Antibody Fv variants against the bacterial CdiI immunity protein domain-containing protein

Target sequence: MKAKQDIFDLLSLLKVFDANYVSDEDCLKLNGLNVNQPDDVITAVRSLLLPEFNTYPQGSQQRLIALLRSTIFESSEDFSALFDRIELAFDNEVVDKRAFMSALLVGIESDF

Starting Fv, with heavy and light chains each numbered sequentially: VH: QITLKESGPTLVKPTQTLTLTCTVSGFSMTRAAFHWIRQPPGKALEWLGVIRHNDRKRYNAAFMSRLTITKDNSKNQVVLTMNNMDPVDTATYYCARPPRNIYGLGYWGQGTLVTVSS VL: DIQMTQSPSSLSASVGDRVTITCKASQDIGDYLAWYQQKPGKAPKLLIYDASSRYTGVPDRFSGSGYGTDFTFTISSLQPEDIATYFCQQVVVLPWTFGQGTKLEIK

Computed backbone of the complex, before any changes:
Amino acid sequence: MKAKQDIFDLLSLLKVFDANYVSDEDCLKLNGLNVNQPDDVITAVRSLLLPEFNTYPQGSQQRLIALLRSTIFESSEDFSALFDRIELAFDNEVVDKRAFMSALLVGIESDF
Amino acid sequence: QITLKESGPTLVKPTQTLTLTCTVSGFSMTRAAFHWIRQPPGKALEWLGVIRHNDRKRYNAAFMSRLTITKDNSKNQVVLTMNNMDPVDTATYYCARPPRNIYGLGYWGQGTLVTVSS
Amino acid sequence: DIQMTQSPSSLSASVGDRVTITCKASQDIGDYLAWYQQKPGKAPKLLIYDASSRYTGVPDRFSGSGYGTDFTFTISSLQPEDIATYFCQQVVVLPWTFGQGTKLEIK
């Protein structure tokens, strides 16, 4: 039960990039971004994720950050539960899922 | 102001290839995802597939051997091709897409009934 | 594939009645569930997304609830124009799958 809730919580961080969710307008903001370049992932986080994430209650924001961090540090985690469910709207595909998720975390925690 | 409209033949003979066109207006095609769904008479809706940005495609495994979805951005069209039609493929065919930032299909074409019979 | 099972398959109610339809998923889908209304000869209309959020322009009498595998759709006070078939849909994993529908009639 908790493990399945964790999957849905992590999916909520990725949904703004989901090709089946993202608006046409927001999709244009991903043009030319390389999902395997951390700076481009951070740009995408600022453009698409932070506006929505910052509307979440502060407790939810902190819980999601802690969950993302602990999942990244779990060496046995391969992120297949997430990436088998979602196709990202970037022009290219994720090669290193842990690197992508780490860049996501950096983008969420970075100053503007 | 976003509209979707399916067009194509209404009668197809068994073994023939069905080609349906979804004409789209009211937004840019290059980044948008479009779904094809069908509904046999009196039955549940069946998801057929999706075409996304970069022309990436996912098909329902039940149909993937005979199903192709393409886009023509210059004509604002999404095209469904289904080979080897059978009477069980008789259904109303819809194109549809999600509204902004919602999991669900908020924009639907009117649908077109395709009858497969001798 | 995730199976979506609705009950009842049909029901008949009077104007003003509270109507409840249920949907059960064969696997945990969180709140990744949509509800649709479909009138004869028409495309489905999205009513509810995220299990409980009303789509734009949908009247207050339509509501949804649930999380995980068990979901409920409610019309609080049935109106004559609500004659339709209602479907649930899971949107968590492809292929997206729909319930068989509940045909609603007015007495």

All structures and binding changes here are computed predictions, not laboratory measurements.

The first design replaces N with G at heavy position 101, in CDR-H3, and ranks about level with the starting Fv, which remains the reference. N101 lies against target Y21 and shares a backbone-to-backbone hydrogen bond with it. Glycine gives up the packing but keeps that bond, which suggests the main chain is enough in this setting.

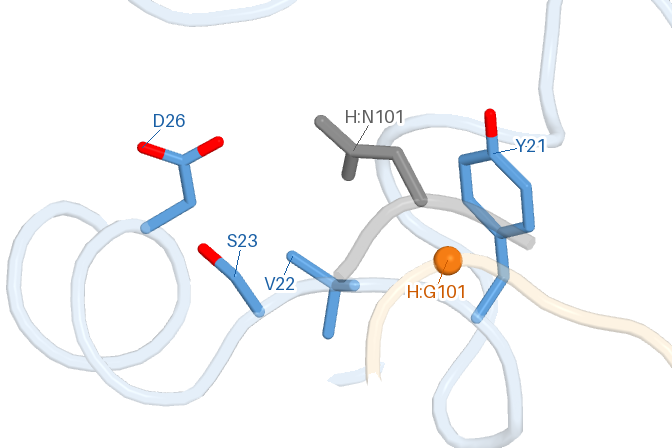
Heavy N to G at 101 near target Y21 and S23, with the old side chain gray, the new one orange and target residues blue. In every panel, a dashed line is a polar contact in that particular model; the text counts only contacts that most of the models share.

With N to T at heavy position 54 and R to H at heavy position 58, both in CDR-H2, the modelled interaction gets weaker. T54 sits closer against target D91, but H58 loses the arginine's salt bridge and packing with target E87. The lost charge pair is a plausible cause, though neither replacement is tested alone.

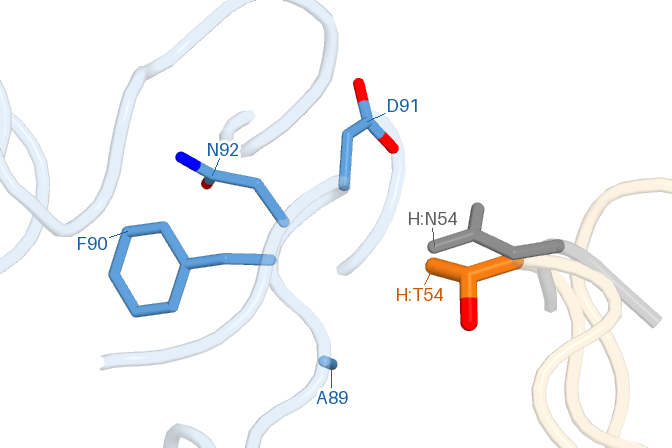
Heavy N to T at 54, beside target A89, F90, D91 and N92.

R to Y at heavy position 31, in CDR-H1, together with V to L at light position 93, in CDR-L3, is predicted to bind better. Heavy 31 shifts its contact from target L28 to D24, and the longer leucine reaches target R85, where valine had no stable partner. Either contact could contribute. Both replacements are carried into the new reference.

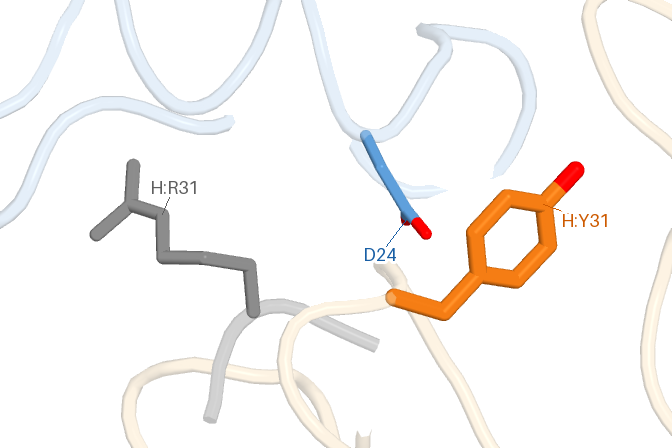
Heavy R to Y at 31 beside target D24, with the old binder overlaid on the new pose.

Replacing R with E at heavy position 100, in CDR-H3, ranks higher and becomes the reference. Both residues rest against target S23, but glutamate adds a hydrogen bond to the backbone of target D24, despite that residue's like charge. Elsewhere, heavy H35 gains a hydrogen bond to target N20, and heavy R56 loses a salt bridge to target E87. The new bonds may outweigh these costs.

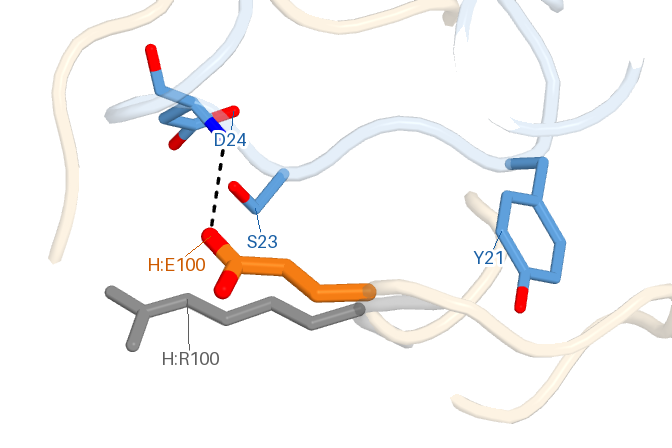
Heavy R to E at 100, with target Y21, S23 and D24.

Two CDR-H1 replacements, S to R at heavy position 28 and Y to T at heavy position 31, leave predicted binding about the same. R28 reaches target L28, while T31 retains the contacts that tyrosine now makes with target D24, C27 and L28 and adds a hydrogen bond to D24. The extra contacts bring no clear benefit, so the reference stands.

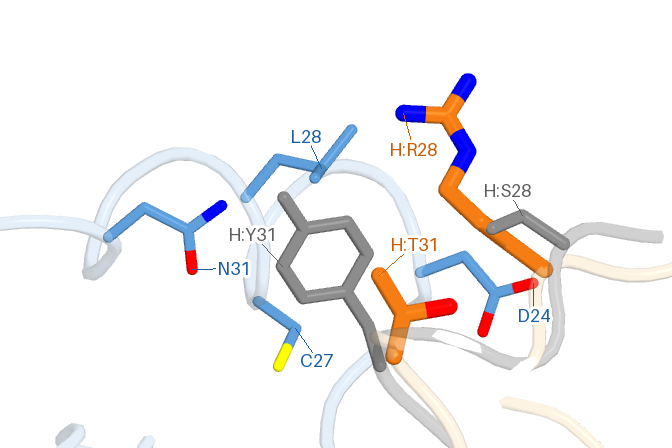
Heavy Y to T at 31 and S to R at 28, near target D24, C27 and L28.

The next design takes E to S at heavy position 100 and N to K at heavy position 101, and ranks alongside the reference without displacing it. Serine stays against target S23, shedding both the hydrogen bond and the like-charge contact at D24. Lysine keeps the main-chain bond to target Y21 and forms salt bridges with target D26 and E52. Gains and losses may cancel.

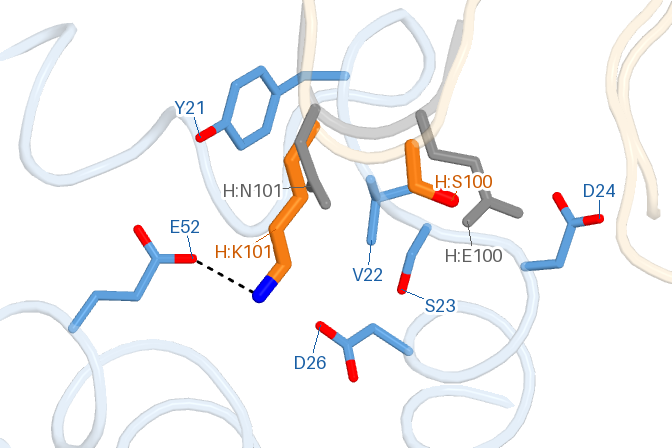
Heavy N to K at 101 and E to S at 100, among target Y21, S23, D26 and E52.

Combining N to G at heavy position 101 with I to W at heavy position 102 makes the Fv far less likely to bind, by the model. In the reference, N101 bonds to target Y21 and I102 only grazes target N20 and Y21. The variant cannot be placed reliably on the target, so its contacts offer no explanation.

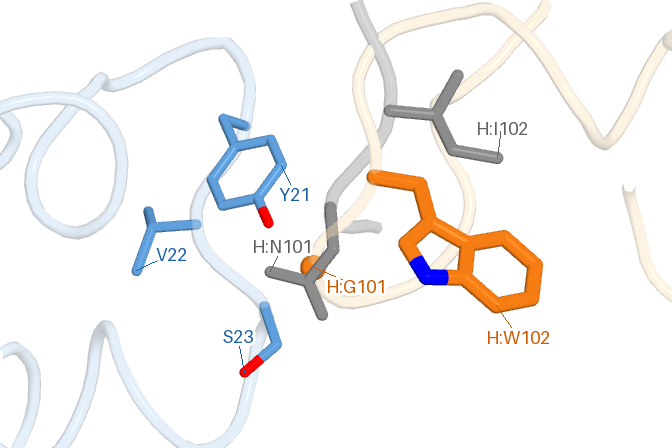
Heavy N to G at 101 and I to W at 102, with target Y21, V22 and S23.

N to G at heavy position 101, now alone on the current reference, ranks far lower. The main-chain bond to target Y21 survives, but the asparagine's side-chain hydrogen bond and packing go, as does a bond from heavy R56 to the backbone of target N92. This replacement is neutral in the starting Fv, so its cost appears to depend on the surrounding residues.

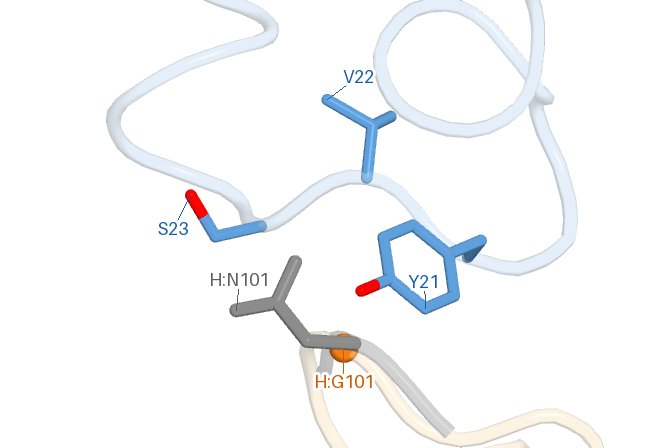
Heavy N to G at 101, beside target Y21, V22 and S23.

After D to V at light position 28, in CDR-L1, the modelled interaction is much weaker. Both side chains touch target K4 and F8, so the contacts do not explain the drop. Aspartate may suit the positive charge of K4, although no salt bridge is seen.

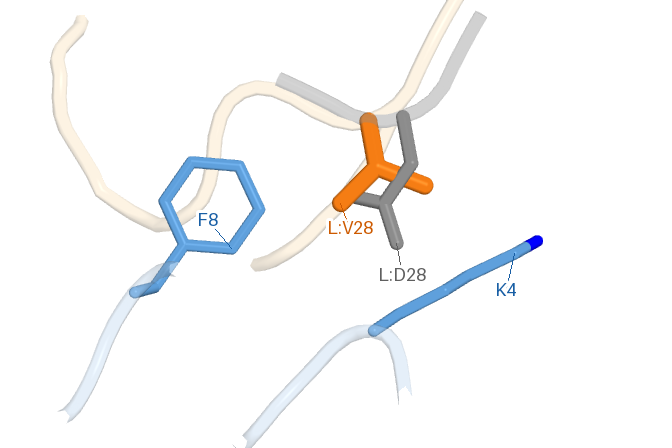
Light D to V at 28, next to target K4 and F8.

Y to F at heavy position 31, paired with G to S at light position 30, is predicted to bind far worse. Phenylalanine lacks the hydroxyl but still covers target D24, C27 and L28. In CDR-L1, S30 loses glycine's marginal contact with target F8, and light D28 leaves target K4. Heavy R56 also shifts from target N92 toward E87. Either replacement could be responsible.

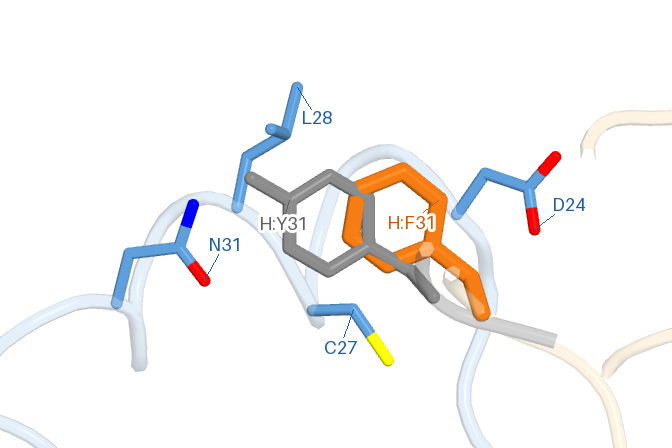
Heavy Y to F at 31, with target D24, C27, L28 and N31.

A design with R to Y at heavy position 52, in CDR-H2, and N to V at heavy position 101 ranks far higher and becomes the reference. Y52 keeps the contacts with target A19 and E87 and adds packing and a hydrogen bond at target N20. The salt bridge to E87 passes from heavy R52 to heavy R56. V101 retains packing and the main-chain bond at target Y21. Engaging N20 while E87 stays paired is a plausible source of the gain, but valine may share the credit.

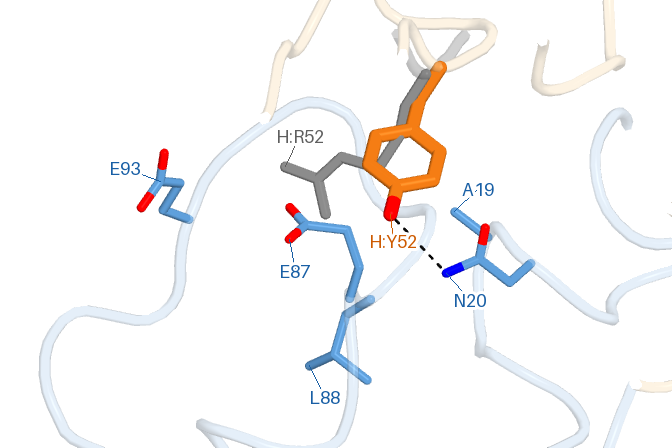
Heavy R to Y at 52, near target A19, N20 and E87.

The modelled interaction weakens with H to W at heavy position 53 and R to H at heavy position 56. Tryptophan reproduces the contacts of H53 with target C27 and A89. R56 forms salt bridges with target E87 and E93 and bonds to the target backbone at L88, F90 and N92, whereas H56 holds only E93. The shorter, mostly neutral histidine probably cannot span this acidic loop.

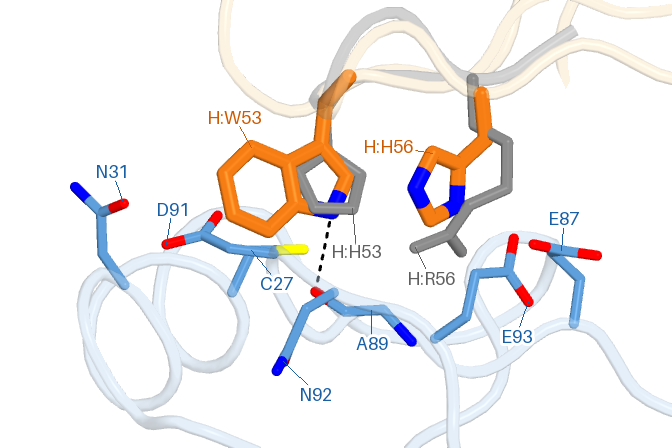
Heavy R to H at 56 and H to W at 53, among target C27, E87, A89 and E93.

Changing Y to E at heavy position 31 and R to T at heavy position 56 ranks lower. E31 loses target C27 and puts an acid beside target D24, while T56 scarcely reaches target E87 and E93. Both could hurt, and the result again fits a role for the long, positive arginine.

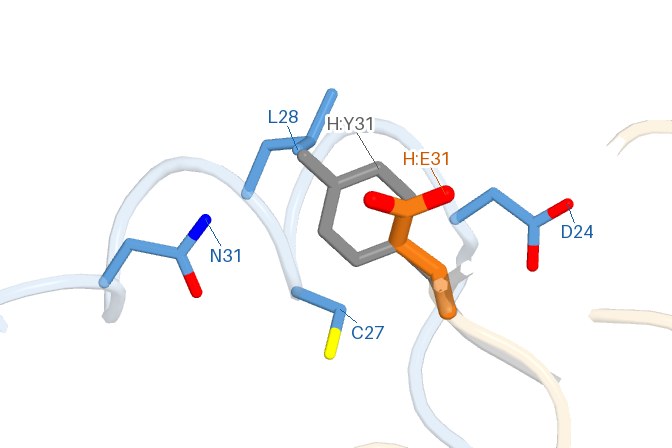
Heavy Y to E at 31, beside target D24, C27, L28 and N31.

E to G at heavy position 100 with V to G at heavy position 101 makes little difference to predicted binding, and is not carried forward. G100 only skims the target where glutamate met S23 and D24. G101 loses valine's packing but bonds to target Y21 through its backbone, and heavy Y103 gains contact with target N20. The two side chains seem dispensable in this combination.

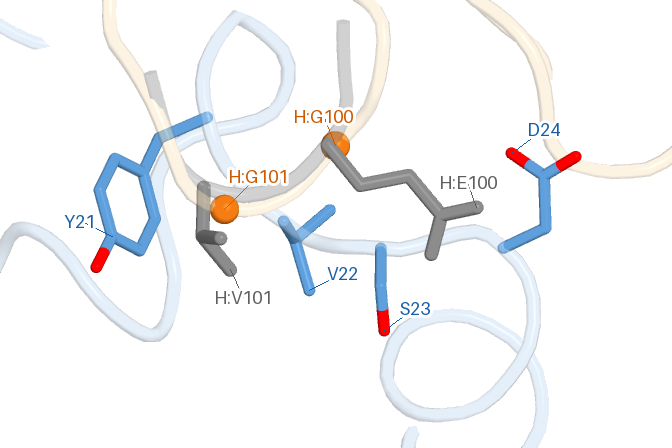
Heavy E to G at 100 and V to G at 101, along target Y21 through D24.

The reference also serves as the base for E to R at heavy position 100 and V to R at heavy position 101, which ranks about the same and is set aside. R100 forms a salt bridge with target D24, and R101 forms one with target E52 while keeping its hold on Y21. Matching the target's charge here brings no evident gain, perhaps because exposed salt bridges compete with water.

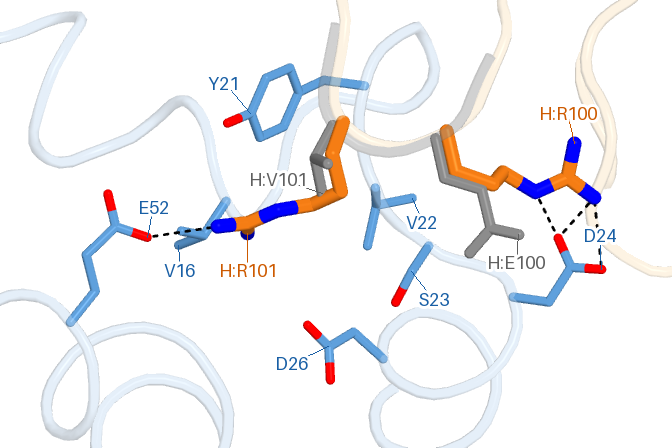
Heavy E to R at 100 and V to R at 101, with target Y21, D24 and E52.

With A to V at heavy position 32 and Y to W at heavy position 103, the Fv is about as likely to bind, by the model, and the reference is unchanged. V32 just reaches target D24, where alanine has no stable contact. In CDR-H3, W103 keeps the packing against target K15, D18 and Y21, trading a hydrogen bond to D18 for contact with N20. Another aromatic ring appears acceptable here.

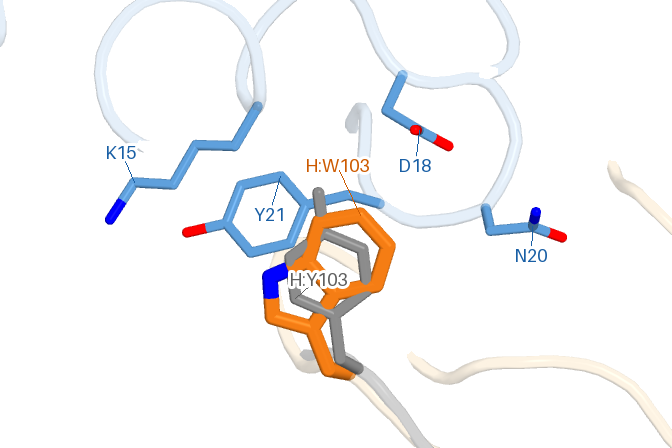
Heavy Y to W at 103, among target K15, D18, N20 and Y21.

Y to D at heavy position 103 plus D to M at light position 28 is predicted to bind much worse. D103 gains a salt bridge with target K15 and still touches Y21, but loses the ring's packing against K15 and D18 and its hydrogen bond. M28 contacts target F8 as aspartate does. The missing ring may matter, but removing light D28 is already costly in the valine variant, so the cause is unresolved.

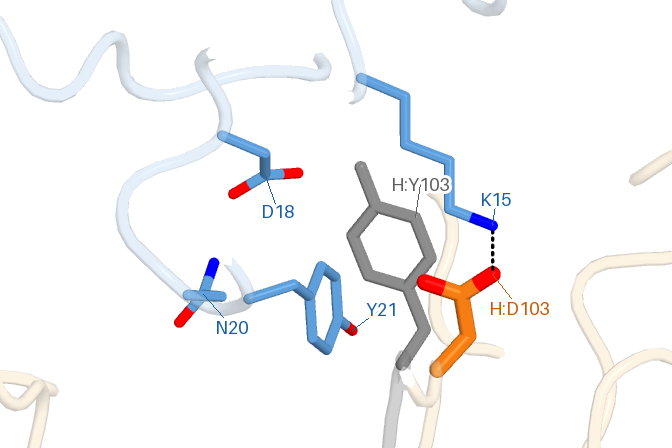
Heavy Y to D at 103, with target K15, D18, N20 and Y21.

Replacing Y with G at heavy position 52 ranks far lower. Glycine loses the tyrosine's contacts with target A19, N20 and E87, and the salt bridges from heavy R56 to target E87 and heavy R58 to target E93 also disappear. This single replacement supports a major role for Y52, which may both fill the site and help position the nearby arginines.

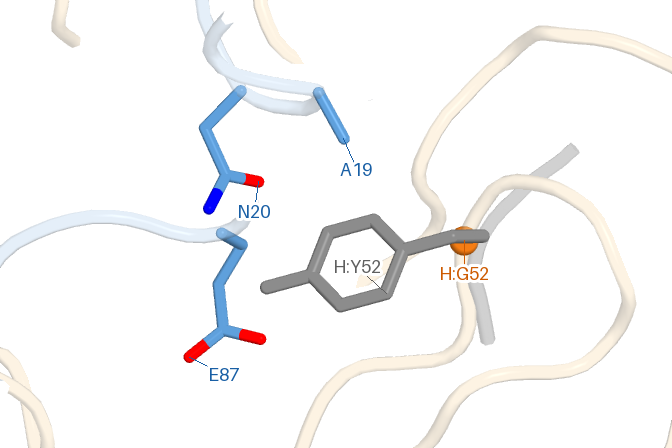
Heavy Y to G at 52, beside target A19, N20 and E87.

The best design overall carries R to Y at heavy 31, R to Y at heavy 52, R to E at heavy 100, N to V at heavy 101 and V to L at light 93. It ranks far above the starting Fv, and its interface is predicted with confidence.

Final sequence: VH: QITLKESGPTLVKPTQTLTLTCTVSGFSMTYAAFHWIRQPPGKALEWLGVIYHNDRKRYNAAFMSRLTITKDNSKNQVVLTMNNMDPVDTATYYCARPPEVIYGLGYWGQGTLVTVSS VL: DIQMTQSPSSLSASVGDRVTITCKASQDIGDYLAWYQQKPGKAPKLLIYDASSRYTGVPDRFSGSGYGTDFTFTISSLQPEDIATYFCQQVVLLPWTFGQGTKLEIK

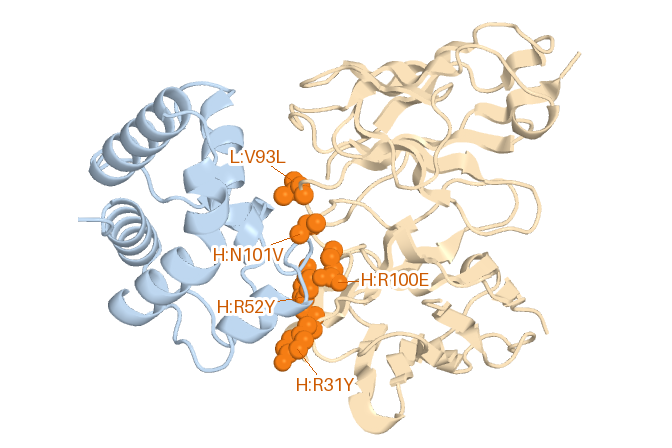
The whole final complex, with the target pale blue, the binder pale orange and side chains that differ from the start as orange spheres.

The predictions favor a binder that engages target N20 and the acidic loop from E87 to E93 together. That means tyrosine at heavy 52, supported at N20 by heavy H35, heavy P98 and light W96, with arginines at heavy 56 and 58 for the loop. They also favor an aromatic at heavy 103 against target K15, D18 and Y21, and aspartate at light 28 near target K4 and F8. Tyrosine at heavy 31 and leucine at light 93 help as a pair, and threonine at heavy 31 is tolerated alongside heavy R28.

Heavy 100 and 101 accept varied side chains, with the main-chain bond from 101 to target Y21 recurring, although glycine at 101 is costly in one background. The predictions argue against removing the ring at heavy 52 or the acid at light 28 and, less directly, against shortening heavy R56 and R58. Extra salt bridges from CDR-H3 do not raise the ranking in any combination tried.